# Mutating a nanobody against a nucleotidyltransferase domain protein

The target is a polymerase beta nucleotidyltransferase domain-containing protein from Hyphomicrobiales.

Target sequence: MASRVHSPALRGGLHIDPAVEMAAVRLAEATDAEAIVLFGSRARGDNDGASDWDLCVILPDNVEWGRFTPVTLWPLVSDLGIPIQVVPIRRSVFEEKKTGINNLSHDIARDGVVIHGRPDRTASP

Starting nanobody, numbered sequentially along the chain: QLQLVESGGGLVQAGGSMRLSCAASRNIIPYLVGWHRQAPGKQRELVAKIIMGHIYYADSVKGRFTISRDNTKNTVYLQMNSLKVEDTAVYYCAAGFGIDEWDYWGQGTQVTVSS

Here is the predicted structure of the unmutated complex.
């Protein structure tokens, strides 16, 4: 079977590169992530063409600390042909830090676009 | 596993300048680096951080302090200008491989600003 990137996801008029959707699937499978969240200028829509695609991997709290680092996460996205950056955070830390205006978690909670994962596993058609 | 060592602290007169350095024991480039400080009787507070090319400063130091890093030397710097007595604290270097999680801390270096 040919490997393929899913159709672009649109949210609020944002174009999301299909390689980003593929990255999210790979990350979710490798990390058992609760959510993959696009953030930064690409999520806000104020990017330029050279802007990175910034992905936050929200992990279950039971993940062993140190398991997912730049060395282990970069290979999952490095062959997709676009500039993707990946950062992890545990769910409990994200929930604690998202209220502090100087935290990146705050910006992600404010502007982020969930592109894969399970904030809602039971959506009704 | 990562060790962080601060240097450059000491005694300085108000209005003066001082540069702190933080050397990492290994050749890694963390996503998050920064400086915190703890004054006597106060909670540790963020001074400045770099994450994914974004730089953040506490309001109390904006315009006076500059954080930077040199990835070829695995070193993070804090340039402190126009120092005030209120800047007296132990300054800690910190780093993390996740956002907003500070996984590694230095031992701290004392900065004392005299009037």
């Amino acid at each position: 079977m040919a490997s393929r990137v899913h159709s672009p996801a649109l949210r609020g008029g944002l174009h999301i590169d299909p390689a980003v959707e593929m990255a999210a699937v790979r990350l979710a499978e490798a990390t058992d992530a609760e959510a993959i969240v696009l953030f930064g200028s690409r999520a806000r829509g104020d990017n330029d063409g050279a802007s990175d695609w910034d992905l936050c991997v929200i992990l279950p709290d039971n993940v062993e600390w140190g398991r997912f680092t730049p060395v282990t996460l970069w290979p999952l996205v490095s062959d997709l042909g676009i500039p993707i950056q990946v950062v992890p955070i545990r769910r409990s830390v994200f929930e604690e830090k998202k209220t502090g205006i100087n935290n990146l978690s705050h910006d992600i909670a404010r502007d982020g676009v969930v592109i894969h994962g399970r904030p809602d596993r039971t959506a009704s058609p | 596993q990562l060790q962080l060592v601060e240097s450059g602290g000491g005694l300085v007169q108000a209005g003066g300048s001082m540069r702190l350095s933080c050397a990492a024991s290994r050749n890694i480039i963390p996503y998050l680096v920064g400086w915190h400080r703890q004054a006597p009787g106060k909670q540790r507070e963020l001074v400045a951080k770099i994450i994914m090319g974004h730089i953040y400063y506490a309001d109390s130091v904006k315009g006076r302090f500059t954080i930077s890093r040199d990835n070829t030397k695995n070193t993070v710097y804090l340039q402190m200008n126009s120092l005030k007595v209120e800047d007296t604290a132990v300054y800690y270097c910190a780093a993390g491989f996740g956002i907003d999680e500070w996984d590694y801390w230095g031992q701290g270096t004392q900065v004392t600003v005299s009037s």

Every structure and binding outcome here comes from computation, with nothing measured in the laboratory.

(1) In the Y31->R/D100->N variant, the binder's predicted hold on the target is far weaker. In the parent, the best design so far, CDR1 residue Y31 rests against target P70 and V87 and hydrogen-bonds to the V86 backbone. CDR3 residue D100 hydrogen-bonds to target S105 and the backbone of L104 and S105. Neutral asparagine may suit those backbone groups less well, but the variant has no reliable placement, and either mutation could be responsible.

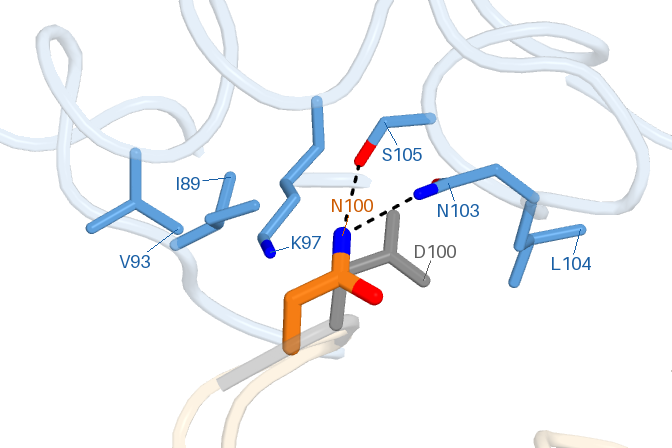
D100->N, with the old side chain gray, the new one orange, and target residues including K97, L104 and S105 blue. Throughout, dashed lines are the polar contacts of just the one model drawn; the text goes by what most predictions agree on, which may be fewer bonds.

(2) The modelled interface after D100->K/D103->E is plausibly much less stable. The parent's D100 lies against target K97, so lysine would put one positive charge beside another. Binder D103, also in CDR3, touches and hydrogen-bonds to target W65, and glutamate lengthens that side chain by a carbon. Charge repulsion is a reasonable guess, though no dependable complex emerges to confirm it.

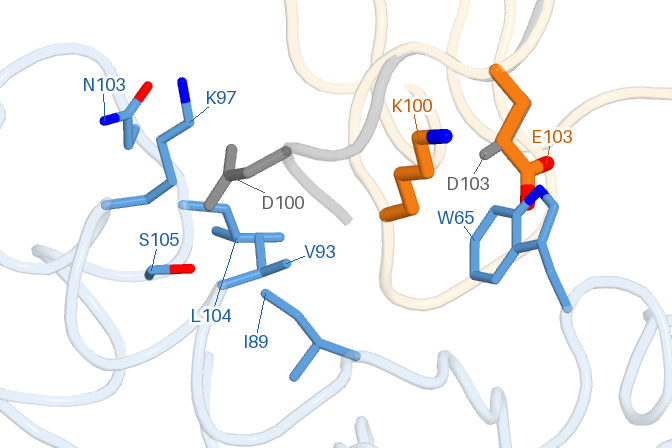
D100->K/D103->E, overlaid on the parent's pose, near target W65, K97 and S105.

(3) Y31->I/Y56->E is flagged as probably binding far more loosely than the parent. Isoleucine cannot make the hydrogen bond that binder Y31 gives to target V86. CDR2 residue Y56 only grazes target L104 and D107, but a glutamate there might be repelled by that aspartate. The variant's position is too uncertain to separate these effects.

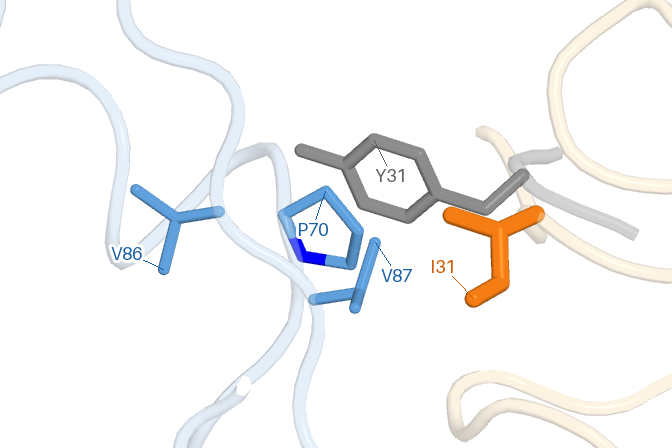
Y31->I beside target P70, V86 and V87.

(4) If we introduce Y56->D/D103->E, we can expect looser binding. This again brings an acid near target D107 and lengthens the side chain that meets target W65, and no clear binding mode results. The loss is smaller than in variant 2, which shares D103->E, suggesting that D100->K does damage of its own there.

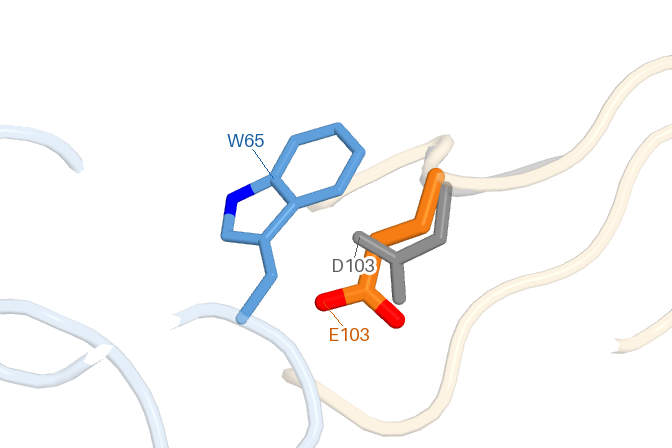
D103->E beside target W65.

(5) Relative to the parent, E101->L/D103->M is predicted to make a poorer binder. The parent's E101, in CDR3, lies against target W65 and V93. Hydrophobic replacements might seem suited to such neighbours, but they remove both charges and the hydrogen bond from binder D103 to target W65. With no trustworthy placement, the cause stays open.

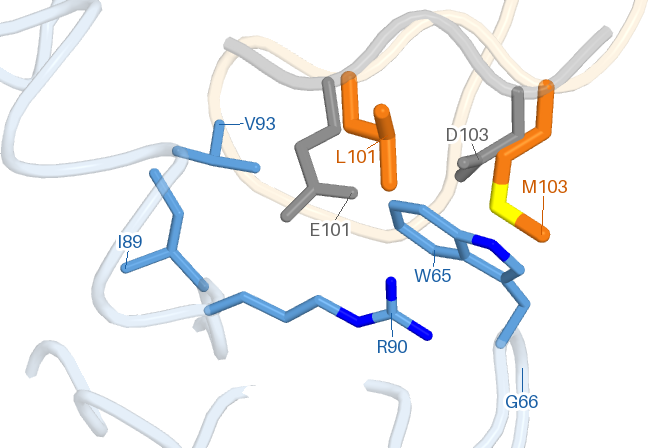
E101->L/D103->M near target W65, R90 and V93.

(6) In the I51->G/F97->L variant, the computed hold on the target is weaker. Binder I51, in CDR2, presses against target L104, while F97, in CDR3, just brushes target P70 and P88. Glycine has no side chain to cover the target's leucine and may also loosen the loop. This remains an inference, since the variant finds no convincing position.

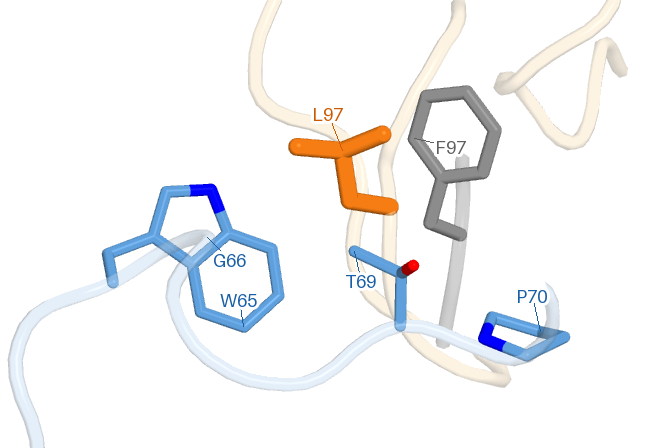
F97->L near target W65, T69 and P70.

(7) The modelled interface after Y31->L/D103->F is plausibly as stable as before. Binder L31 still meets target P70 but gives up V87 and the hydrogen bond to V86. Binder F103 lies against target W65 without bonding to it. Elsewhere, binder I99 gains target C56 and binder E101 gains target I89, while binder D100 stops packing against target L104. The lost hydrogen bonds seem dispensable here, but a tie leaves the parent in place.

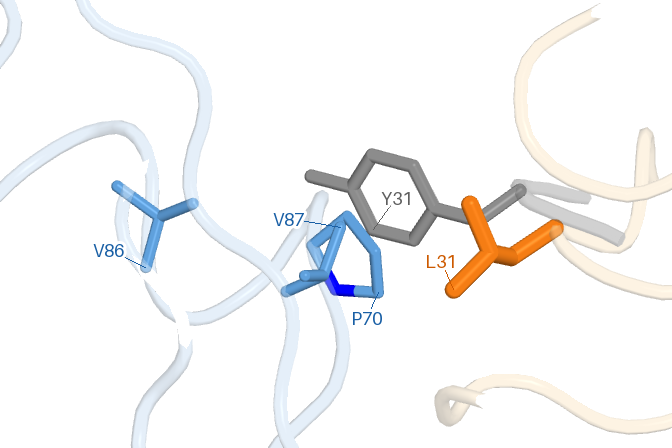
Y31->L beside target P70, V86 and V87.

(8) D100->A/D103->T is flagged as probably binding much more loosely than the parent. Alanine removes the carboxylate that bonds to target L104 and S105, and threonine changes the contact with target W65. The variant cannot be placed reliably. Because variant 7 tolerates losing binder D103, suspicion falls mainly on D100->A.

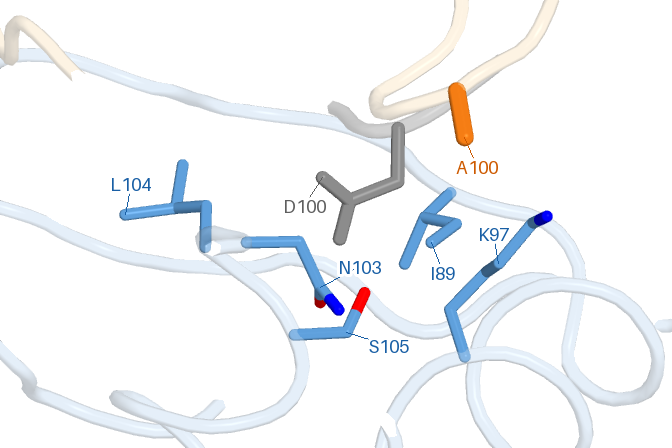
D100->A among target K97, N103, L104 and S105.

(9) If we introduce Y31->L/Y56->I, predicted binding stays about level. Binder L31 keeps contact with target P70 and V87, again without the tyrosine's hydrogen bond, and binder I56 settles against target N102. Nonpolar contact may be most of what position 31 supplies. Neither mutation is carried forward.

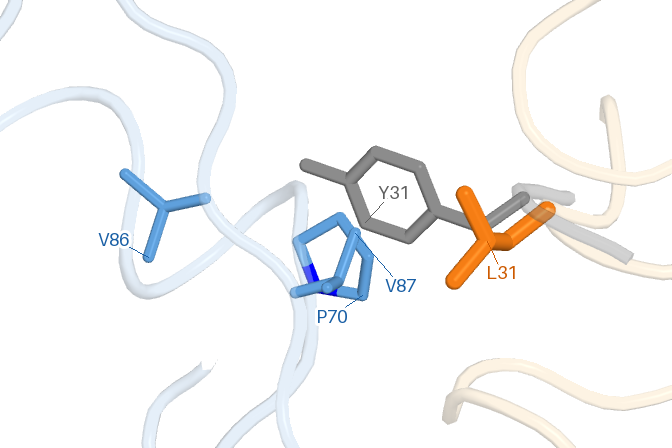
Y31->L with target P70, V86 and V87.

(10) Relative to the parent, H54->Y/F97->Y is predicted to make a better binder. Binder H54, in CDR2, has no consistent contact, whereas Y54 reaches target F39 and L104 and hydrogen-bonds to the target's D54. Binder Y97 rests on target T69, replacing the phenylalanine's glancing contacts. Binder K49 also gains a hydrogen bond to target N103, and binder Y56 closes on target N102 and N103. Binder Y31 loses its bond to target V86, and binder D100 its packing against target L104. Tyrosine's ring and hydroxyl plausibly suit the mixed nonpolar and acidic patch facing position 54, though neither mutation is tested alone. Both enter the new parent.

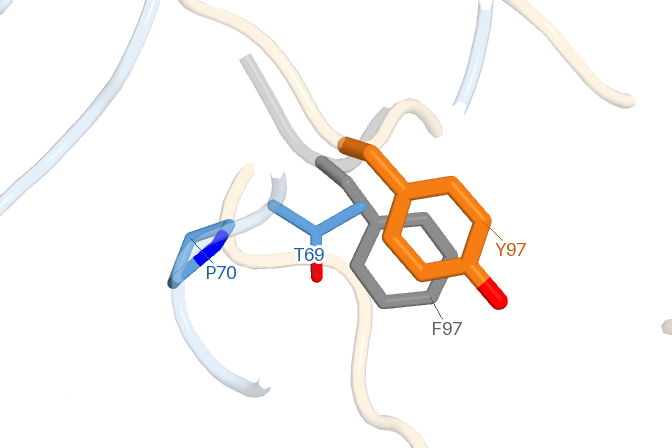
F97->Y beside target T69 and P70.

(11) In the Y31->I/E101->N variant, the binder's predicted hold is weaker. The new parent's E101 forms a salt bridge with target R90 and touches V93, while the shorter, neutral asparagine only skims target W65 and V93. Binder I31 keeps target P70 and adds V87, but binder Y54 loses target F39 and its bond to target D54. The missing salt bridge and the disturbed tyrosine may both contribute.

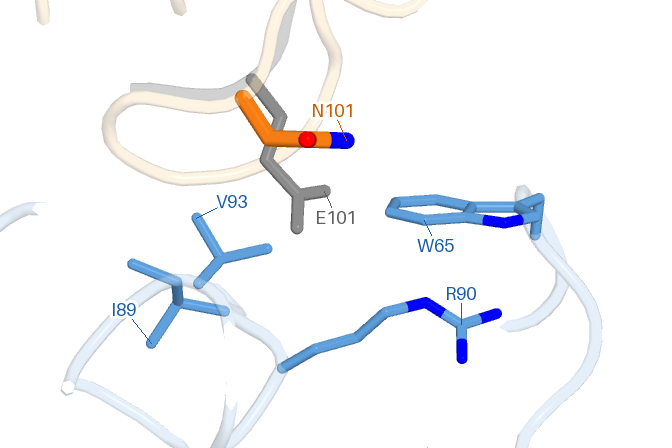
E101->N near target W65, R90 and V93.

(12) The modelled interface after I51->Y/Y97->L is plausibly far less stable. The parent's I51 sits against target L104, where a bulky ring may not fit, and its Y97 meets target T69, which leucine may not reach. The variant has no well-defined bound arrangement, so neither idea can be checked.

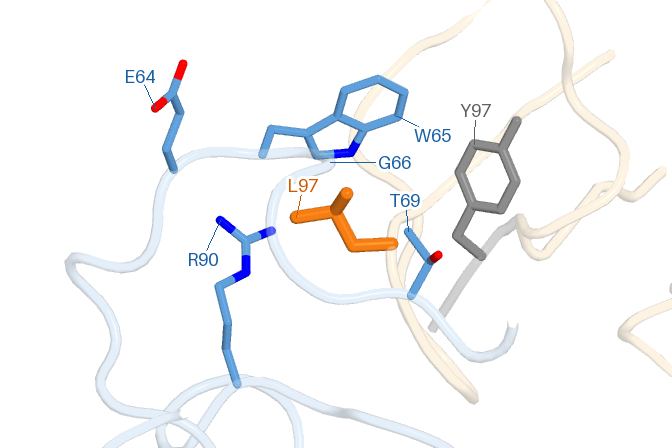
Y97->L near target W65, G66 and T69.

(13) K49->Q/Y56->T is flagged as probably binding more loosely than the parent. Binder K49 hydrogen-bonds to target N103 and the N102 backbone, while binder Y56 lies along target N102 to L104 and bonds to D107. Glutamine merely grazes target L104, and threonine makes no lasting contact. The binder shifts, with its I51 leaving target L104 for P70 and V87. The original pair appears to tether CDR2 to this stretch of the target.

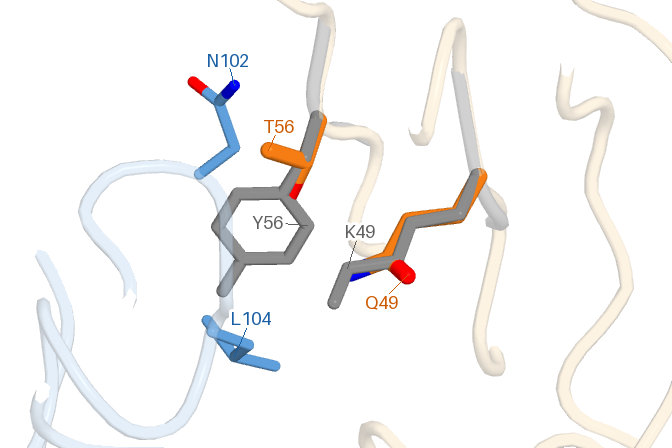
K49->Q/Y56->T near target N102 and L104, with the parent overlaid on the new pose.

(14) If we introduce Y56->L/Y97->R, we can expect much looser binding. Binder L56 has no hydroxyl for target D107 and scarcely reaches L104. Binder R97 trades target T69 for W65 and brings its positive charge close to target R90. Binder Y31, K49 and I51 lose contacts too. Repulsion plausibly compounds the loss of the tyrosines' packing.

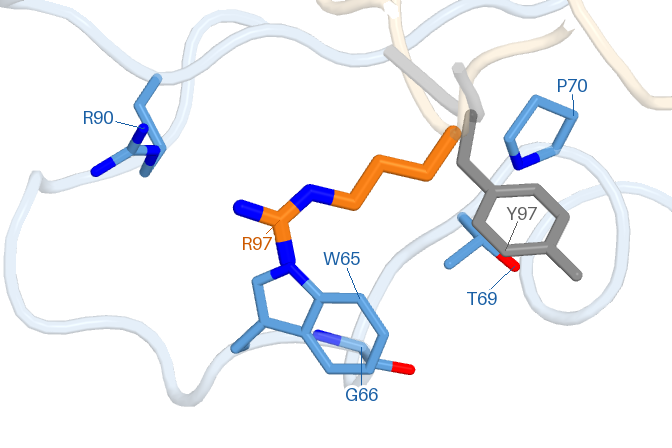
Y97->R near target W65, T69 and R90.

(15) Relative to the parent, K49->E/I99->V is predicted to make a poorer binder. Binder E49 bonds to the backbone of target L104 instead of to N102 and N103. In CDR3, V99 preserves the isoleucine's backbone hydrogen bond with target P88 and its contacts with V87, I89 and L104, but no longer reaches C56. Binder I51 and M52 move onto target P70, as in variant 13, hinting that losing K49 is the common cause.

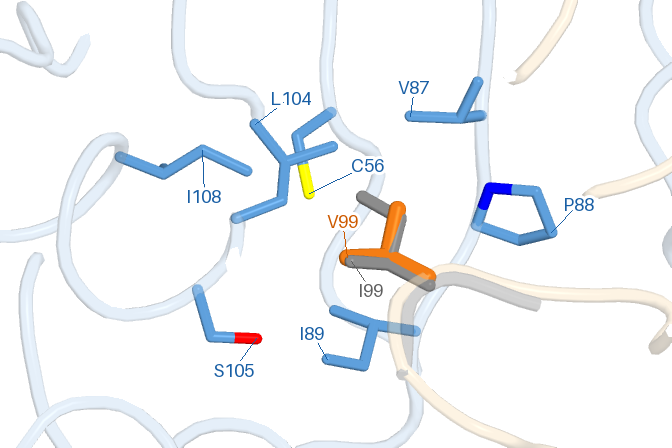
I99->V among target C56, V87, P88, I89 and L104.

(16) In the I29->A/P30->M variant, the binder's predicted hold is far stronger. Neither CDR1 position consistently touches the target in the parent, and A29 still does not. M30, however, lies against target P70, V71 and W74, and binder Y97 gains target G66. The long, flexible methionine plausibly covers a hydrophobic helical patch that proline leaves open. Removing the proline or shrinking residue 29 may also help the loop adjust, so the credit belongs to the pair. This variant becomes the parent.

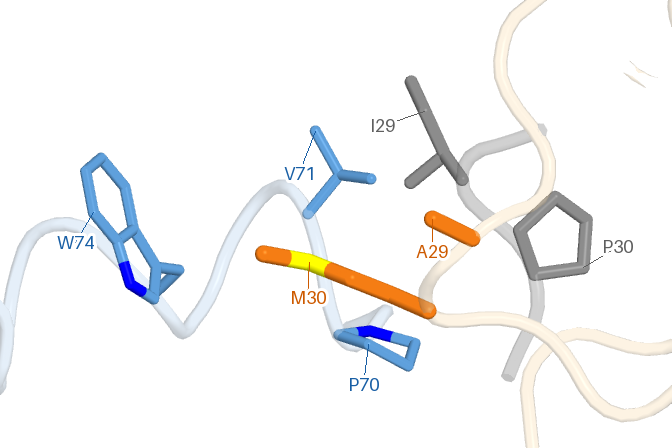
I29->A/P30->M near target P70, V71 and W74, with the previous parent overlaid on the new pose.

(17) The modelled interface after M52->H/D103->I is plausibly much less stable. The parent's M52 spans target F39, D54, Q85 and V87. Histidine keeps only Q85 and V87, though it adds a hydrogen bond to Q85. Binder I103 touches target W65 without the aspartate's bond, binder I99 loses target C56, and binder E101 loses its bond to the backbone of target R90. The new hydrogen bond apparently cannot repay these losses, although they only partly explain so large a drop.

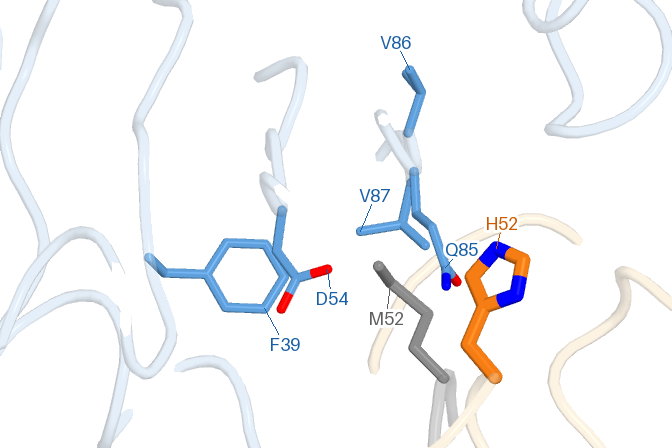
M52->H among target F39, D54, Q85 and V87.

(18) Y56->N/D100->M is flagged as probably binding far more loosely than the parent. Asparagine is likely too short to copy binder Y56's packing along target N102 to L104 and its bond to D107. Methionine cannot replace binder D100's hydrogen bonds at the start of the target's L104 helix. No credible complex is found, and both mutations may matter.

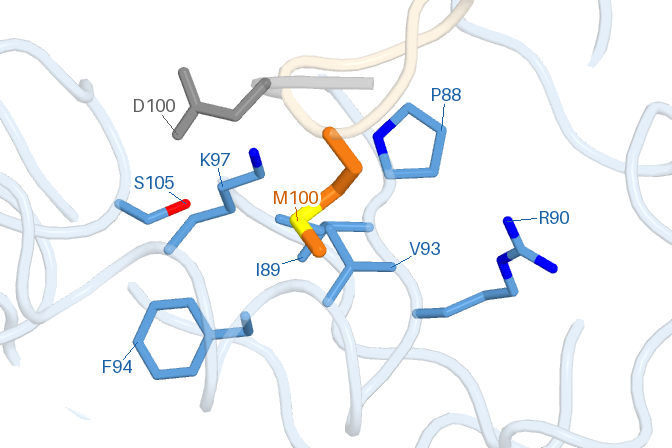
D100->M, overlaid on the parent's pose, near target V93, K97 and S105.

(19) If we introduce I51->T/D100->L, we can expect much looser binding. Threonine is smaller and more polar than binder I51, which now meets both target V87 and L104. Leucine resembles aspartate in shape but offers the target's L104 and S105 backbone no hydrogen-bond partner. Placement is again uncertain, but the result fits a need for the carboxylate itself.

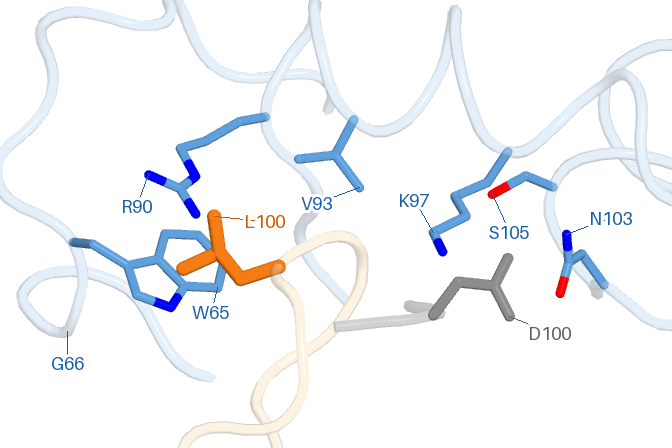
D100->L, overlaid on the parent's pose, near target K97, N103 and S105.

The best design overall is variant 16, which carries I29->A/P30->M/H54->Y/F97->Y and is predicted to bind far better than the starting nanobody.

Final sequence: QLQLVESGGGLVQAGGSMRLSCAASRNIAMYLVGWHRQAPGKQRELVAKIIMGYIYYADSVKGRFTISRDNTKNTVYLQMNSLKVEDTAVYYCAAGYGIDEWDYWGQGTQVTVSS

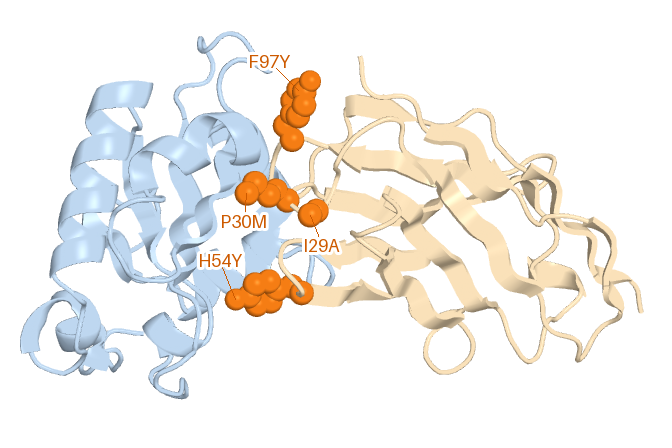
The final complex, with the target pale blue, the binder pale orange and the side chains of I29->A/P30->M/H54->Y/F97->Y as orange spheres.

The predictions favor a binder that engages this target with all three CDRs. In CDR3, they favor isoleucine at 99 against target C56, V87, I89 and L104, and aspartate at 100 bonding to target L104 and S105. Glutamate at binder position 101 pairs with target R90, and tyrosine at 97 covers target W65, G66 and T69.

In CDR2, they favor hydrophobic I51 and M52 around target V87, K49 bonding to target N102 and N103, and tyrosines at 54 and 56 that combine packing with hydrogen bonds to target D54 and D107. In CDR1, they favor methionine at 30, alongside A29, for target P70, V71 and W74. Binder positions 31 and 103 have some latitude, accepting leucine and phenylalanine respectively in the starting design.

Above all, the predictions argue against replacing binder D100, since every variant that does so fares far worse. They also disfavor an acid at binder position 56, a positive charge near target R90, and giving up binder K49, E101 or the hydrophobic side chains at 51 and 52. Because the mutations all come in pairs, each of these single-position preferences remains an inference.